Tuning a nanobody against a DUF995 protein

The starting design was a nanobody (VHH) modelled against a DUF995 domain-containing protein from Pseudomonadota. All structures and outcomes here were computed, not measured.

Target, possibly a single domain: MNRLTVSGLVLALAAGQVQAGEVLHGDEVISLLVGNTVEATYHNAGESGRHGFFEYYTEDGKILGWETKLEQAGNYTHYVGSWKLDGDKLCASVYGRPYSCSSFEKIKDGEYRRISDNMKFGNVTLHQGKYHPVN

Starting nanobody, numbered sequentially along the chain: QVQLQESGGGLVQAGGSLRLSCAASGRGVIFLGMGWYRQAPGKERELVATITINGVTDYADSVRGRFTIARDNAKNTVYLQMNSLNPEDTAVYYCNAKVYDRRSGQHLEYWGQGTQVTVSS

The nanobody's CDR1 placed Leu32 against target Val34, Glu59 and Trp83. In CDR2, Thr52, Ile53 and Val56 touched target Gly35, Ser31 and Gln128 respectively, while Asn54 hydrogen-bonded to the backbone of target Ser31, Leu32 and Val34. In CDR3, Lys98 met target Glu59, Tyr100 lay on target Lys84 and Leu85, Arg102 formed a salt bridge with target Asp27, and His107 rested on target Asp60, Gly61 and Trp83.

Every substitution was in the nanobody. Each mutant was compared with its parent, the best design up to that point.

1. Once Asn54→Arg + Val56→Leu was introduced, the nanobody became a weaker predicted binder. Asn54 had bonded to the target's backbone and Val56 had touched target Gln128, but the mutant could not be placed reliably. Arginine may have been too long for that close approach, though either substitution could have been responsible.

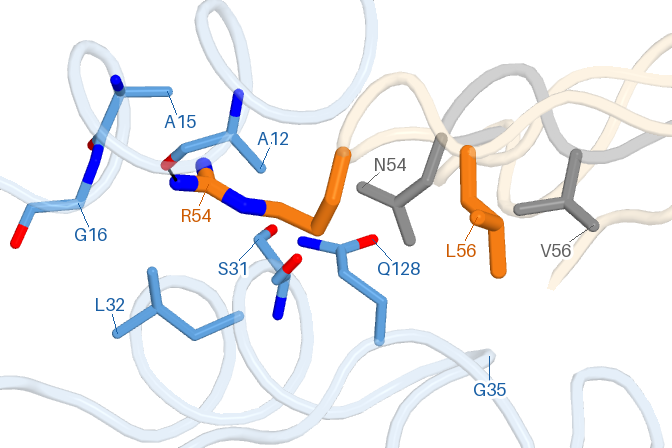
Asn54→Arg + Val56→Leu near target Ser31, Leu32 and Gln128, with old side chains gray, new ones orange and target residues blue. Throughout, dashed lines are the polar contacts of just the one model drawn; the description keeps to bonds found in a majority of the models.

2. Ile53→Asn was predicted to make the nanobody less potent at binding. Isoleucine had leaned on target Ser31, and the mutant's position was uncertain. A polar amide probably substituted poorly for that branched hydrocarbon.

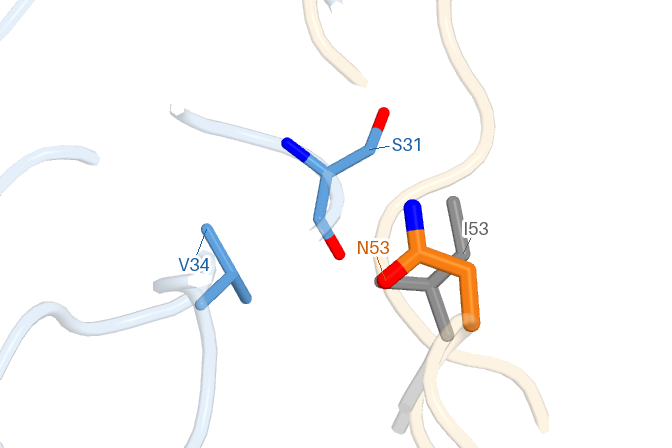
Ile53→Asn beside target Ser31 and Val34.

3. The computed effect of Leu32→Arg was reduced target engagement. The leucine had nestled among target Val34, Glu59 and Trp83, and no dependable arrangement emerged with arginine. Despite the nearby glutamate, this partly hydrophobic patch seemed ill suited to a long, charged side chain.

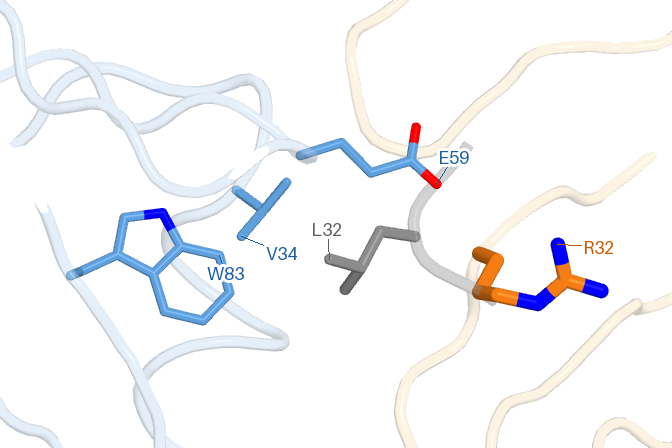
Leu32→Arg among target Val34, Glu59 and Trp83.

4. With Tyr100→Met, predicted binding deteriorated. Tyrosine had covered target Lys84 and Leu85 and hydrogen-bonded to the Leu85 backbone, whereas the mutant had no well-defined placement. Flexible methionine offered neither a flat ring nor a hydroxyl, and this result could not separate the two losses.

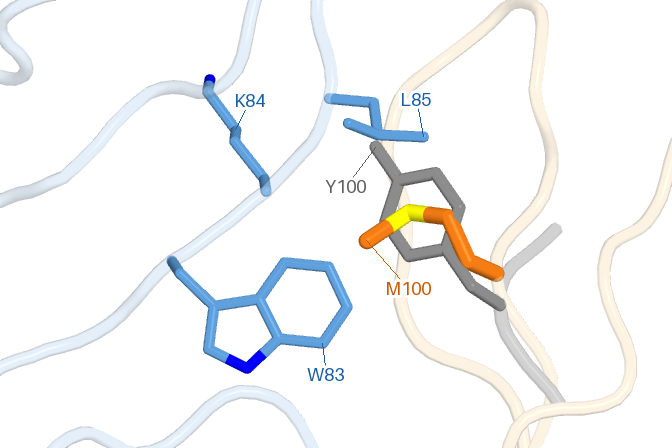
Tyr100→Met beside target Trp83, Lys84 and Leu85.

5. Tyr100→Phe made the nanobody a far tighter predicted binder. The ring still lay on target Lys84 and Leu85, although the hydrogen bond to Leu85 disappeared, as did one from nanobody His107 to the target's Gly61 backbone. The contacts alone did not explain the gain; perhaps burying the hydroxyl had cost more than its bond repaid. This mutant became the parent.

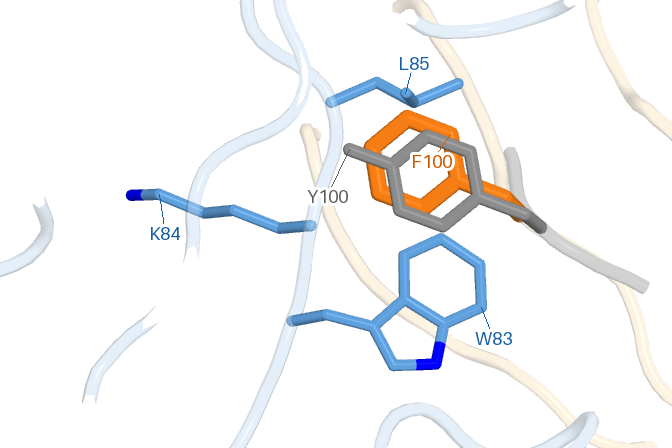
Tyr100→Phe beside target Trp83, Lys84 and Leu85.

6. Thr52→Leu + Val56→Asn rendered the nanobody more potent at binding, as modelled. In this parent, both original residues only grazed the target. Leu52 now pressed against target Val34 and Glu59, and Asn56 hydrogen-bonded to target Asn36. Longer hydrophobic reach and a matched polar partner could each have helped, and both substitutions were carried forward.

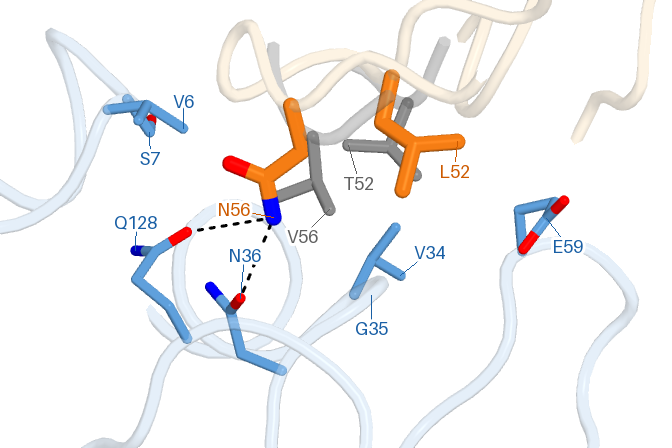
Thr52→Leu + Val56→Asn near target Val34, Asn36 and Glu59.

7. Under Asn54→Leu, predicted engagement fell sharply. Hydrogen bonds to the backbone of target Ser31 and Val34 gave way to packing against target Leu9, Val10, Ser31 and Leu32. Elsewhere, nanobody Leu32 reached target Val34 and Lys98 gained a salt bridge with target Glu59. These additions apparently could not compensate for leaving the backbone without its polar partner.

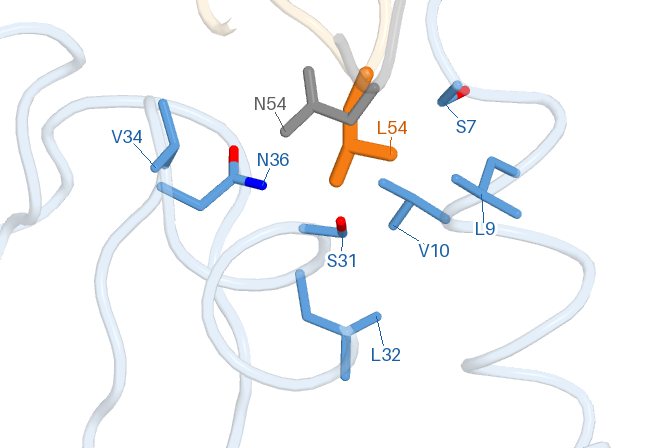
Asn54→Leu among target Leu9, Val10, Ser31, Leu32 and Val34.

8. For Gly33→Lys + Asn54→Glu, expected binding deteriorated greatly. Nanobody Gly33 had made no lasting target contact, Asn54 had bonded to the backbone, and the mutant could not be positioned with confidence. Charged glutamate cannot ordinarily donate hydrogen bonds as asparagine does, and lysine may have crowded its surroundings, but their effects were not separated.

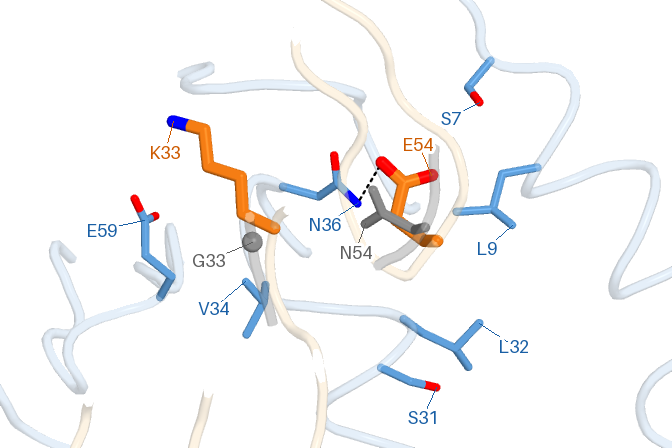
Gly33→Lys + Asn54→Glu near target Ser31, Val34 and Glu59.

9. Once Leu32→Ile + Asn56→Gly was introduced, the nanobody was expected to bind more weakly. Ile32 kept leucine's contacts with target Glu59 and Trp83 and added Val34, but nanobody Leu52 lost its hold on that valine. Gly56 had no side chain to bond with target Asn36. Either loss might have accounted for the decline.

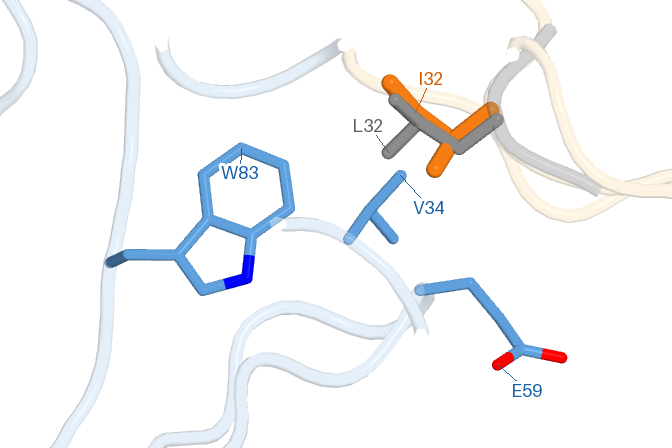
Leu32→Ile among target Val34, Glu59 and Trp83.

10. Leu52→Phe lowered the predicted binding potency. Leucine had touched target Val34 and Glu59, while phenylalanine kept Glu59 but traded Val34 for Gly35. The rigid ring presumably fitted against the valine less well.

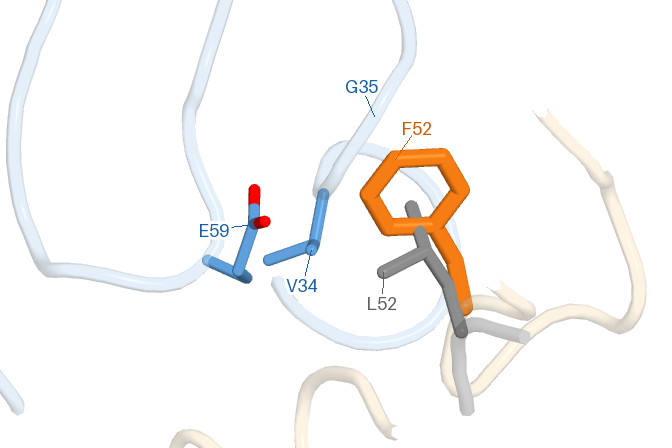
Leu52→Phe beside target Val34, Gly35 and Glu59.

11. The modelled effect of Phe100→Gln was a large reduction in engagement. Glutamine touched target Leu85 and hydrogen-bonded to its backbone, but gave up the contact with Lys84, and nanobody Leu52 slipped off target Val34. Together with the methionine result, this suggested that the ring mattered more here than the hydrogen bond.

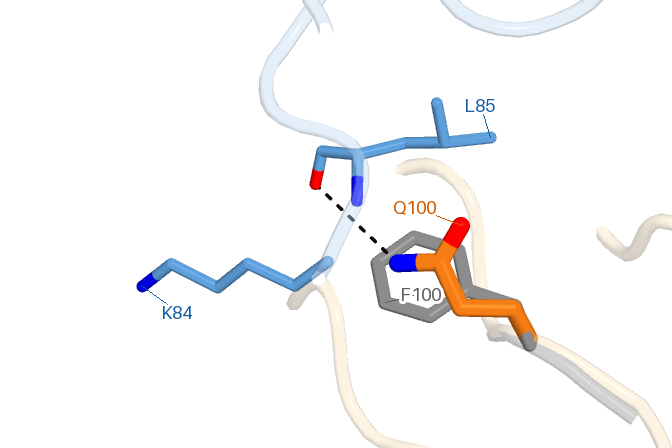
Phe100→Gln beside target Lys84 and Leu85.

12. With Asn54→Ile + Gly105→Tyr, predicted binding worsened severely. Nanobody Gly105 had only brushed target Lys84, and no trustworthy placement was found for the mutant. Isoleucine, like leucine, could not replace the backbone hydrogen bonds of Asn54, though tyrosine's bulk may also have disturbed CDR3.

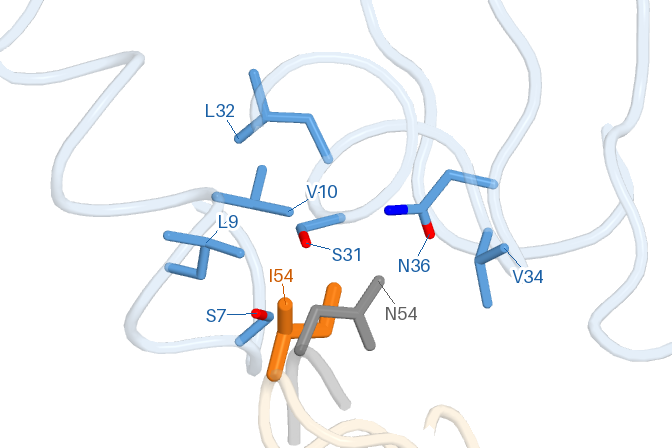
Asn54→Ile overlaid on the parent's pose, near target Ser31, Leu32 and Val34.

13. Lys98→Arg + His107→Arg made the nanobody a much weaker predicted binder. In the parent, Lys98 touched target Glu59, while His107 lay on target Asp60, Gly61 and Trp83 and bonded to the Trp83 backbone. The mutant's placement was unresolved. Although acidic residues were nearby, the bulky guanidinium groups may not have fitted together.

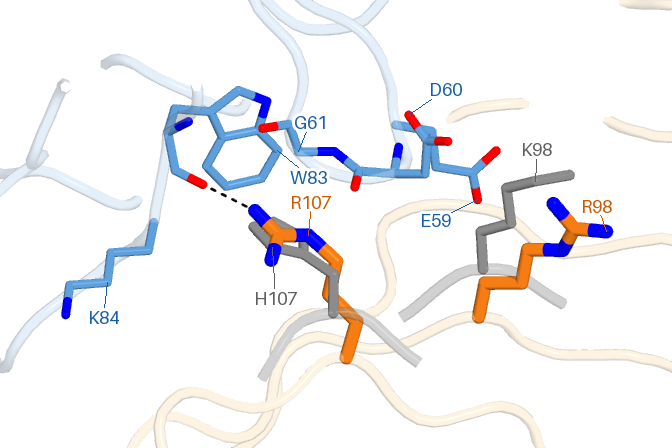
Lys98→Arg + His107→Arg near target Glu59, Asp60 and Trp83.

14. Asn54→Ser + His107→Phe was predicted to make binding more potent. Ser54 kept the hydrogen bond to the target's Val34 backbone but not the one to Ser31. Phe107 gave up histidine's hydrogen bond, retained its packing and extended it to target Lys84. Elsewhere, nanobody Ile53 reached target Val34, Asn56 bonded to the target's Gly35 backbone, and Lys98 formed a salt bridge with target Glu59. A smaller polar residue and a more hydrophobic ring may have let the loops settle, but neither was tested alone. This mutant became the parent.

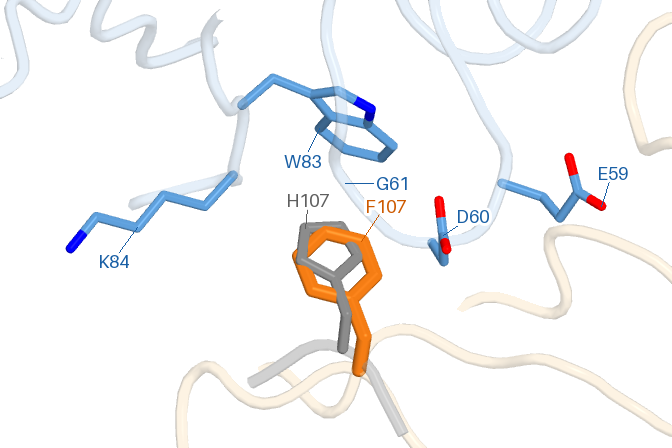
His107→Phe among target Asp60, Gly61, Trp83 and Lys84.

15. After Ile30→Leu + Arg102→Tyr, computed engagement was comparable to the parent's. Nanobody residue 30 remained at the fringe, skimming target Asp27 and Leu85 and now also the target's own Ile30. Tyr102 exchanged the salt bridge with target Asp27 for contact with Leu85, and Lys98 lost its packing against target Glu59. Gains and losses may have balanced, and the parent was retained.

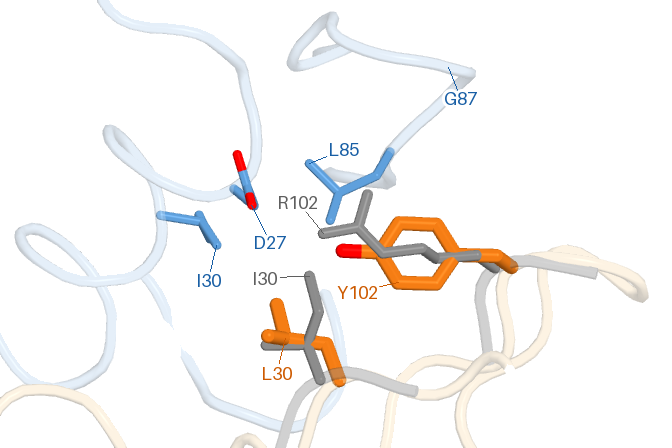
Ile30→Leu + Arg102→Tyr near target Asp27, Ile30 and Leu85.

16. With Ile30→Leu alone, predicted binding persisted essentially unchanged. Leucine made the same glancing contacts, while nanobody Lys98 no longer packed against target Glu59, nor Phe107 against target Lys84. This implied that Arg102→Tyr had also been roughly neutral. The parent was again retained.

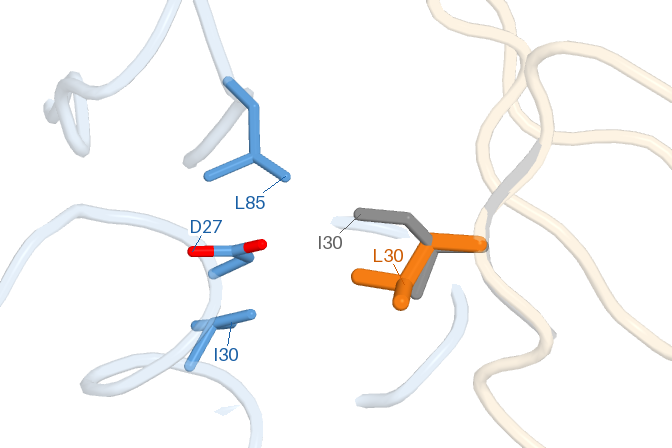
Ile30→Leu near target Asp27, Ile30 and Leu85.

The best design was mutant 14, carrying Thr52→Leu + Asn54→Ser + Val56→Asn + Tyr100→Phe + His107→Phe. Its interface was modelled with confidence, and it was predicted to bind far better than the starting design.

Final nanobody: QVQLQESGGGLVQAGGSLRLSCAASGRGVIFLGMGWYRQAPGKERELVATILISGNTDYADSVRGRFTIARDNAKNTVYLQMNSLNPEDTAVYYCNAKVFDRRSGQFLEYWGQGTQVTVSS

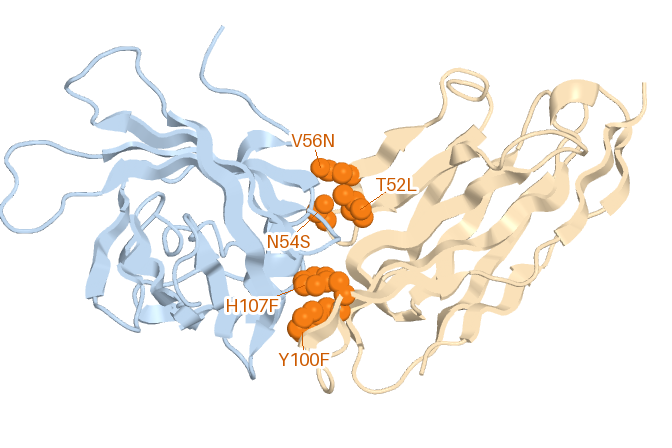
The final complex, with the target pale blue, the nanobody pale orange and side chains that differ from the start as orange spheres.

For this target, the predictions favored aromatic rings over the strand running from Trp83 to Leu85. Nanobody Phe100 had the clearest support, and Phe107 was favored in combination with Ser54. Around target Val34 and Glu59, they favored aliphatic side chains at nanobody positions 32, 52 and 53, with Lys98 pairing with the glutamate. Along the target's Val34 to Asn36 stretch, they favored small, neutral hydrogen-bonding residues, namely Ser54 and Asn56. Nanobody positions 30 and 102 tolerated the changes tried.

The predictions argued against losing the ring at nanobody position 100, adding one at 52, or placing arginine at 32 or asparagine at 53. Every mutant with a hydrophobic or charged residue at 54 also fared worse, as did the paired arginines at 98 and 107.